# Reading an antibody interface with a PemK/MazF toxin, swap by swap

The target, a bacterial PemK/MazF family toxin from a type II toxin-antitoxin system: MYAFGSIILTRFPFTDLSSDKRRPALVISRDNDRRLDLIVAFITSVPRSGPDMVPLDVLVGTGLKVPSVVRFDKLATISPTVIAGQLGSAPIDWLNAQSETFYGVFGFSLCESGC

The starting antibody Fv: VH: QVQLPESGPRLVKPSETLSLTCSVSGESINNYNYEWTWIRQHPGKGLEWIGNIYYDGNTNYSPSLKTRLTISIDTSKNQFYLRLNSATAADTAVYYCARIAYTRLSDGYLVRDEVVWGQGTTVTVSS VL: DIVMTQSPLSLPVTPGEPASISCRSSQSLDNGYIRDDPDWYLQKPGQSPQLLIYLNSYRASGVPDRFSGSGSGTYFTLKISRVEAEDVGVYYCMQDVLNQWTFGQGTKVEIK

The predicted pose of the binder on its target:
């Protein structure tokens, strides 16, 4: 089982399910003992910036070997059966600091009205 | 100079817990660029990775040992630890602790370019 | 679940001659984020292991240039261009993908 904040290596490419290449992803779903599927955000080594993207590199415990970016605009629901394994974990303080970026991907209003 | 002496009981009875300490001298264990590692070598056999721990307490365990294994760190004592529950004769080995240092290549790739090993301690699991 | 298989397991050598040790991984996880090229370790008699080559390409500090790595994918080779008496010991390849270390079985190099 892969907890919130796990950095995993998965086969599930964003646009081509037939690819043999494995890519890193960040688990953003909470533990759910009734469901096996995970919600993940894609990680890329391509230098990118934008409001929906957050750097995640330099920490040895993440298992990422190259400067990397988490793309909160590239999400997927995946089965654990396509996961090759866990590379490491993102620190919990870093994870919680990303909540505004994550919510900002979506069109939901955090303010009901008058804002 | 960094040194990593291993210590703990040299004889462990079957079903009991194998416990070892790696004492780090010459540098602080509280360093985000280092990985702290346990590796063992059975008599007449090759090297087997047990697991690792980072300064923040995150661990990775060998799948074959995971259910019996705990690795922990105490930065205030500059030590990290191995506990292997339910020992059997198959756990008889020389146990090494090691420090893994990382650096970046010119293209940014993070590599392990230095490993400092302890001298090793023999643990025998026998009645 | 990656298995590293070394060949040969025993390698008698004559000083001055070349030597070669192969290492095969059960699969490649190589991509733009992970290079699964192995490290090589040498354990001399009575000593702790020491890092020899990392990423199958780079010599660790103090390692002579007679040691080199070649290969890619799932097949890798450590070469010693001219064996010296101090090169005896057990050589291990190791791959650290998925935050796990997997060692080969070891190749014992000894003077015949």
């Amino acid at each position: 089982m892969y907890a919130f904040g796990s950095i995993i290596l998965t086969r599930f490419p964003f646009t081509d399910l037939s690819s043999d290449k494995r890519r890193p992803a960040l688990v953003i779903s909470r533990d759910n003992d009734r469901r096996l599927d995970l919600i993940v955000a894609f990680i890329t080594s391509v230098p990118r910036s934008g409001p929906d993207m957050v750097p995640l590199d330099v920490l040895v415990g993440t298992g990422l070997k190259v400067p990397s970016v988490v793309r909160f605009d590239k999400l997927a629901t995946i089965s654990p059966t396509v996961i090759a394994g866990q590379l490491g974990s993102a620190p919990i303080d870093w994870l919680n600091a990303q909540s505004e970026t994550f919510y900002g991907v979506f069109g939901f209003s955090l303010c009901e009205s008058g804002c | 100079q960094v040194q990593l002496p291993e210590s703990g009981p040299r004889l462990v009875k079957p079903s009991e817990t194998l416990s070892l300490t790696c004492s780090v001298s010459g540098e602080s264990i509280n360093n985000y660029n280092y990985e702290w590692t346990w590796i063992r070598q059975h008599p007449g056999k090759g090297l087997e990775w047990i697991g690792n721990i980072y300064y923040d307490g995150n661990t990775n365990y060998s799948p074959s040992l995971k259910t019996r294994l705990t690795i922990s760190i105490d930065t205030s004592k500059n030590q990290f630890y191995l506990r292997l529950n339910s020992a059997t004769a198959a756990d008889t080995a020389v146990y090494y602790c090691a420090r893994i240092a990382y650096t970046r290549l010119s293209d940014g790739y993070l590599v392990r370019d230095e490993v400092v090993w302890g001298q090793g301690t023999t643990v025998t699991v026998s009645s | 679940d990656i298995v590293m298989t070394q060949s040969p397991l025993s390698l008698p050598v004559t000083p001055g001659e070349p030597a070669s040790i192969s290492c095969r991984s059960s699969q490649s996880l190589d991509n733009g984020y992970i290079r699964d090229d192995p490290d090589w370790y040498l354990q001399k008699p009575g000593q702790s292991p020491q890092l020899l080559i990392y990423l199958n390409s780079y010599r660790a500090s103090g390692v002579p240039d007679r040691f080199s790595g070649s290969g890619s994918g799932t097949y890798f080779t450590l070469k010693i261009s001219r064996v010296e008496a101090e090169d005896v010991g057990v050589y291990y390849c190791m791959q650290d993908v998925l935050n796990q270390w997997t060692f080969g079985q070891g190749t014992k190099v000894e003077i015949k």

Binder residues are marked VH or VL and numbered sequentially along each chain. All structures and binding outcomes here are computed, not measured.

VH meets a target loop carrying Leu59, Val60, Gly61, Lys65 and Val66. VL lies against the target strand containing Ala84, Gly85 and Leu87, and reaches target Leu9, Arg22, Pro24 and Ser45. The starting design is our first running best.

## VH leucine 110 to glycine, VL aspartate 96 to arginine

VH Leu110 rests against target Val60 and Lys65, sharing a backbone hydrogen bond with the latter. VL Asp96 grazes the same lysine. How do glycine and arginine affect the favourability of binding?

It is predicted to go down, so neither swap is kept. No reliable complex emerges. Glycine may sacrifice packing and loosen the loop, while arginine may repel target Lys65.

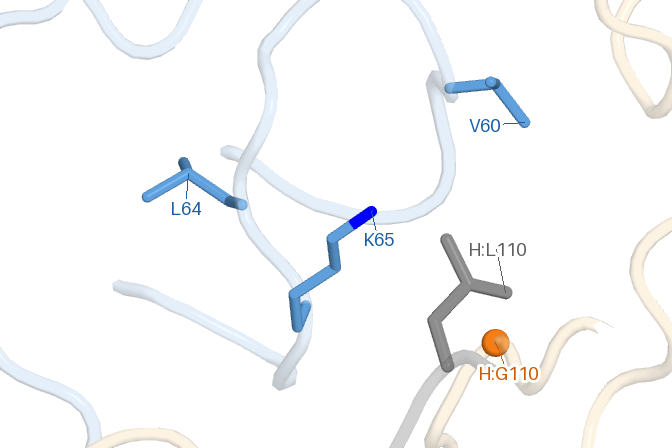
VH leucine 110 to glycine, overlaid on the earlier pose, with the old side chain gray, the new residue orange, and target Val60, Leu64 and Lys65 blue. Here and below, any dashes link polar atoms that lie close in one sampled model; the description keeps to bonds found in a majority of the models.

## VH glycine 108 to tyrosine, VL leucine 98 to lysine

VH Gly108 skims target Lys65, Val66 and Pro67, and VL Leu98 covers target Ala84 and Gly85. How should the tyrosine and lysine variant rank against the running best?

Below it in predicted binding, so the start stands. Its placement is uncertain, but tyrosine could crowd the target loop, and lysine could bring charge to a nonpolar contact.

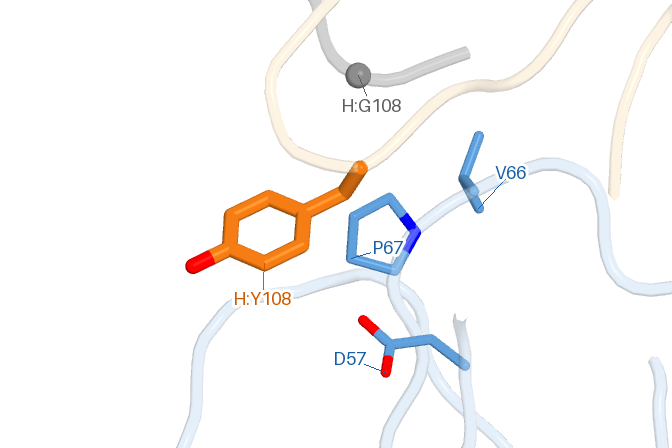
VH glycine 108 to tyrosine, overlaid on the earlier pose beside target Asp57, Val66 and Pro67.

## VL isoleucine 34 to valine, VL asparagine 99 to serine

VL Ile34 and Asn99 both lean on target Leu87, and the asparagine hydrogen-bonds to its backbone. Do valine and serine tend to improve or spoil binding?

They greatly improve predicted binding, and this variant becomes the running best. VL Val34 keeps its contact, VL Ser99 bonds to the backbone of target Leu87 and Gly88, and VH Leu110 picks up target Leu59. Serine's short hydroxyl side chain may fit this strand more closely, though neither swap is tested alone.

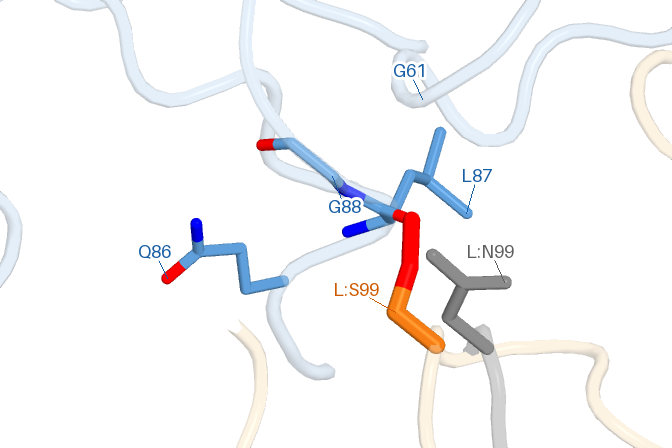
VL asparagine 99 to serine, with target Gly61, Gln86, Leu87 and Gly88.

## VH tyrosine 109 to aspartate, VL serine 99 to glycine

VH Tyr109 lies over target Lys65 and Val66, while VL Ser99 holds the strand's backbone. What do aspartate and glycine do to the favourability of binding?

It falls sharply in the prediction, and both swaps are dropped. With no dependable structure, we can only infer a cost from losing the aromatic ring, the serine hydroxyl or both.

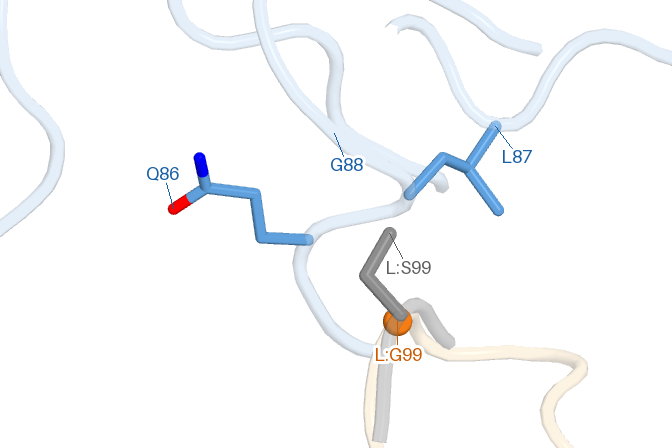
VL serine 99 to glycine, with target Gln86, Leu87 and Gly88.

## VH arginine 104 to tyrosine

In CDR-H3, VH Arg104 hydrogen-bonds to the backbone of target Asp57. Where does a tyrosine variant rank?

Far below the running best in predicted binding, so arginine stays. The binder cannot be placed reliably. A rigid ring probably cannot mimic the flexible reach that brings arginine's hydrogen-bond donors to a backbone carbonyl.

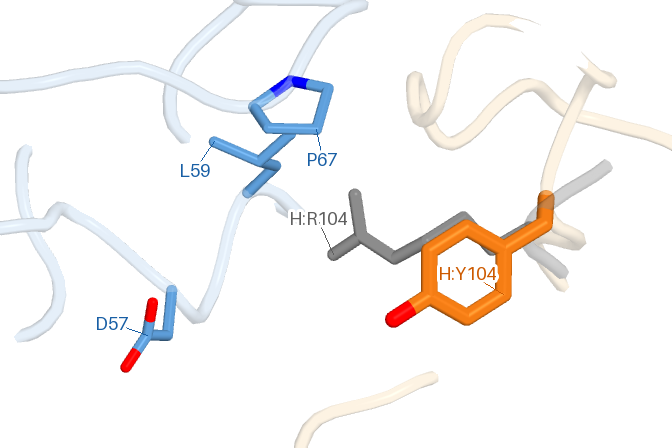
VH arginine 104 to tyrosine, overlaid on the earlier pose beside target Asp57, Leu59 and Pro67.

## VH tyrosine 54 to glutamate, VH aspartate 56 to asparagine

In CDR-H2, VH Tyr54 covers target Val60 and Gly61, while VH Asp56 touches target Ile92 and bonds to its backbone. Would you expect glutamate and asparagine to improve or spoil binding?

They badly spoil modelled binding and are discarded. The geometry is unresolved. Glutamate seems a poor cover for valine, and asparagine may accept the backbone hydrogen bond less well than aspartate.

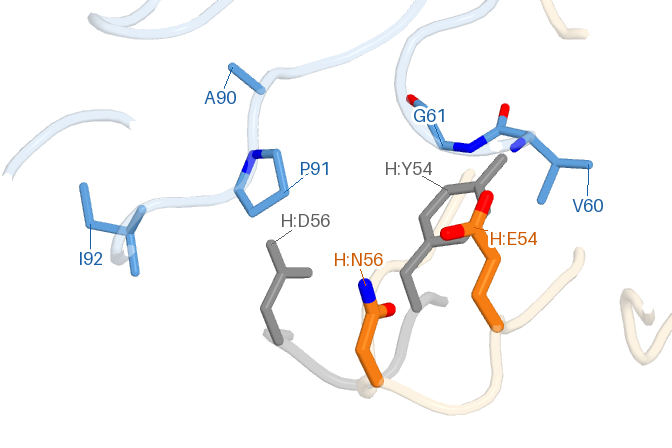
VH tyrosine 54 to glutamate and aspartate 56 to asparagine, with target Val60, Gly61 and Ala90 through Ile92.

## VH tyrosine 34 to methionine, VH tyrosine 102 to methionine

VH Tyr102 presses on target Val60, which VH Tyr34 only brushes. How does the favourability of binding respond to methionine at both positions?

It is predicted to drop steeply, so the tyrosines remain. The methionines preserve those contacts, and VL Val34 even gains target Lys65. The contacts do not explain this loss.

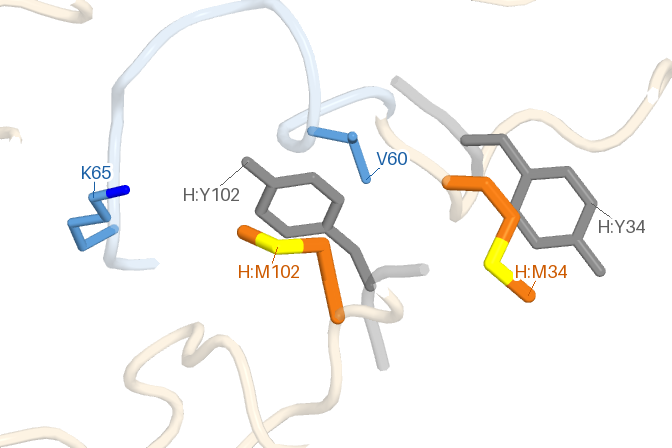
VH tyrosine 102 to methionine and tyrosine 34 to methionine, with target Val60 and Lys65.

## VH arginine 104 to lysine, VL leucine 98 to aspartate

VH Arg104 bonds to the backbone of target Asp57, and VL Leu98 now sits on target Gly85. How should a variant with lysine and aspartate rank?

Far below the running best in computed binding, and it is set aside. No trustworthy arrangement appears. Positive charge alone may not replace arginine, but burying aspartate could also account for the result.

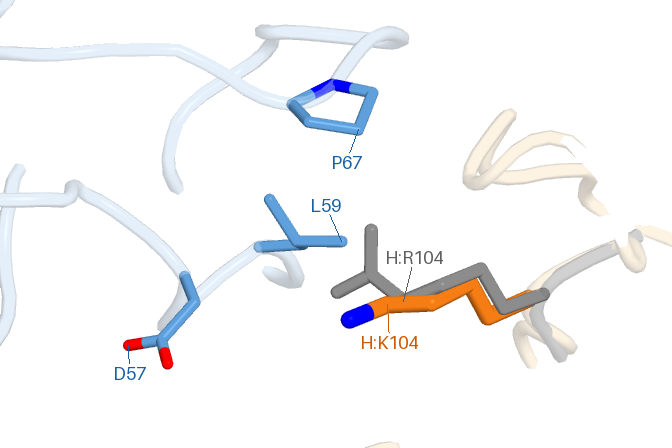
VH arginine 104 to lysine, with target Asp57, Leu59 and Pro67.

## VH arginine 104 to alanine

Alanine trims VH Arg104, the partner of target Asp57, to a methyl group. Does this tend to help or harm binding?

It harms predicted binding severely, so arginine stays again. VH Ala104 makes no lasting target contact. Since both small alanine and bulky tyrosine fail alone, the likely cause is the loss of arginine's own interactions.

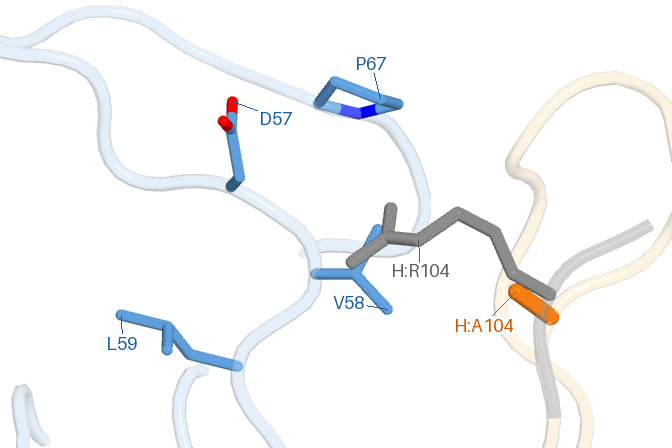
VH arginine 104 to alanine, with target Asp57, Val58, Leu59 and Pro67.

## VL arginine 35 to glycine, VL serine 99 to alanine

VL Arg35 just reaches target Lys65, and VL Ser99 bonds to the backbone of target Leu87 and Gly88. Is binding more or less favourable with glycine and alanine?

Much less, by prediction, and the running best holds. The complex is poorly defined. Alanine lacks serine's hydrogen-bonding hydroxyl, though glycine might also unsettle CDR-L1.

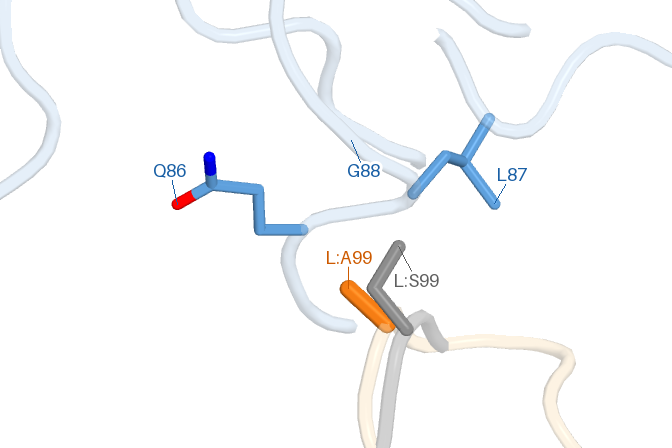
VL serine 99 to alanine, with target Gln86, Leu87 and Gly88.

## VH tyrosine 32 to arginine, VL arginine 35 to lysine

VH Tyr32 now lightly touches target Val58 and Val60, as VL Arg35 does target Lys65. Where would you rank the arginine and lysine variant?

Above the running best in predicted binding, so both swaps carry forward. VH Arg32 settles against target Val58, while VL Lys35 has no persistent contact. VH Tyr55 gains a hydrogen bond to target Asp93, VL Tyr33 gains one to target Ser68, and VL Val34 meets target Lys65, although VL Ser99 releases target Gly88. The benefit may come from this wider adjustment and cannot be assigned to either swap.

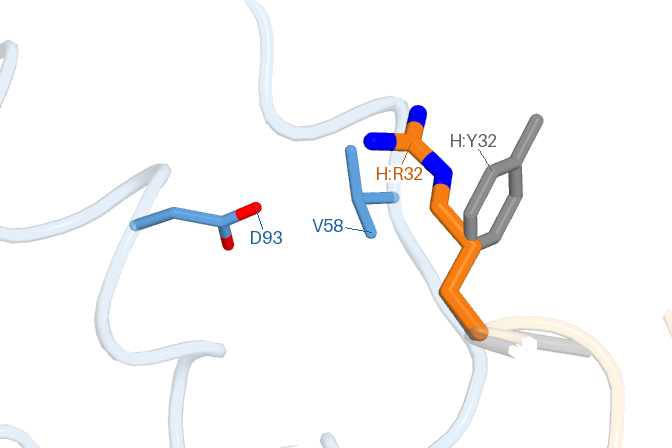
VH tyrosine 32 to arginine, with target Val58 and Asp93.

## VH tyrosine 54 to glutamate, VH arginine 112 to tyrosine

VH Tyr54 still covers target Val60 and Gly61, and VH Arg112 sits near the similarly charged target Lys65. Do glutamate and tyrosine improve or spoil binding?

They are predicted to spoil it greatly, and neither is kept. No clear binding mode emerges. Any relief of repulsion is apparently outweighed. Glutamate at VH 54 has now featured in two large losses, which makes it suspect without isolating it.

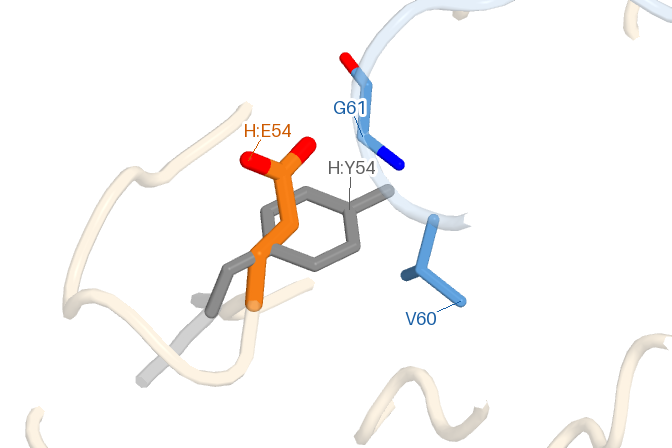
VH tyrosine 54 to glutamate, with target Val60 and Gly61.

## VH asparagine 58 to arginine

In CDR-H2, VH Asn58 touches target Ser89 and bonds to the backbone of target Ala90. How does arginine affect the favourability of binding?

It goes up in the prediction, giving a new running best. VH Arg58 lies along target Ser89 through Ile92 and bonds to the backbone of target Val60 and Ser89. Its length probably helps by bridging these separate segments. Elsewhere, gains include VH Arg104 against target Pro67 and a VL Asn31 backbone bond to target Arg22, while the recent bonds to target Asp93 and Ser68 disappear.

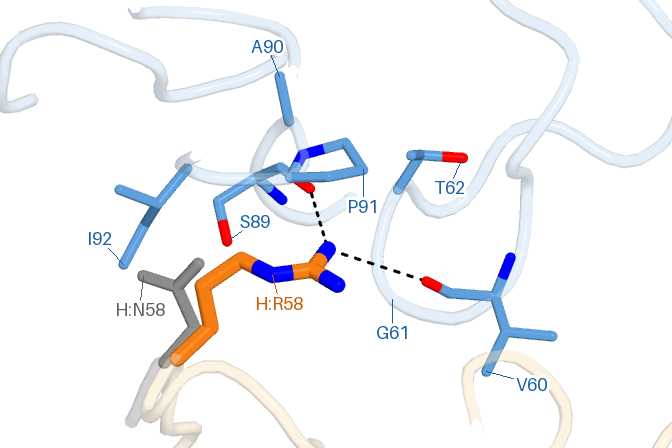
VH asparagine 58 to arginine, with target Val60 through Thr62 and Ser89 through Ile92.

## VH aspartate 107 to serine, VL glycine 32 to glutamate

VH Asp107 has no consistent target partner, and VL Gly32 bonds backbone to backbone with target Arg22. How should the serine and glutamate variant rank?

About level in predicted binding, so the running best is unchanged. VH Ser107 remains unengaged, VL Glu32 bonds to target Ser45, and VH Arg32 forms a salt bridge with target Asp93. However, the backbone bonds to target Arg22 go, and VH Asp56 lies near the like charge of target Asp93. Gains and losses plausibly cancel.

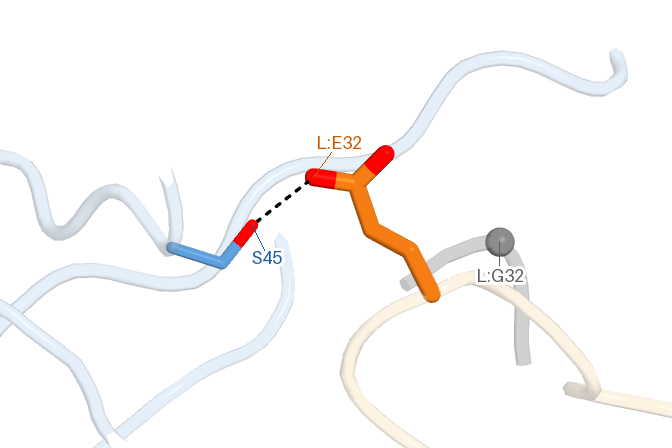
VL glycine 32 to glutamate beside target Ser45, with the old binder overlaid on the new pose.

## The resulting design and what the target favours

The overall best design: VH: QVQLPESGPRLVKPSETLSLTCSVSGESINNRNYEWTWIRQHPGKGLEWIGNIYYDGRTNYSPSLKTRLTISIDTSKNQFYLRLNSATAADTAVYYCARIAYTRLSDGYLVRDEVVWGQGTTVTVSS VL: DIVMTQSPLSLPVTPGEPASISCRSSQSLDNGYVKDDPDWYLQKPGQSPQLLIYLNSYRASGVPDRFSGSGSGTYFTLKISRVEAEDVGVYYCMQDVLSQWTFGQGTKVEIK

It carries VH tyrosine 32 to arginine and asparagine 58 to arginine, plus VL isoleucine 34 to valine, arginine 35 to lysine and asparagine 99 to serine. Its interface is confidently modelled, and its predicted binding is far better than the start's.

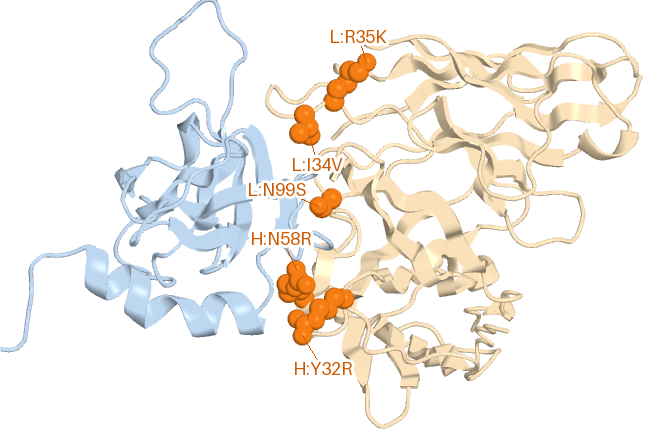
The final complex, with the target pale blue, the binder pale orange and side chains changed from the start as orange spheres.

The predictions favour side chains that hydrogen-bond to the target's backbone. Arginines at VH 58 and 104 have the clearest support, from single swaps. Serine at VL 99 and aspartate at VH 56 fit the same pattern, though their evidence comes from paired swaps.

They also favour covering the target loop around Val60 and Lys65 with tyrosines at VH 54, 102 and 109 and leucine at VH 110. In the final model, VL Tyr33 fills a nonpolar patch of target Leu9, Pro24, Leu64 and Leu87, and VL Asp36 forms a salt bridge with target Lys65.

The predictions argue against replacing VH Arg104 and, less directly, against trading those tyrosines for acids or methionine, charging VL 98 or stripping the hydroxyl from VL 99.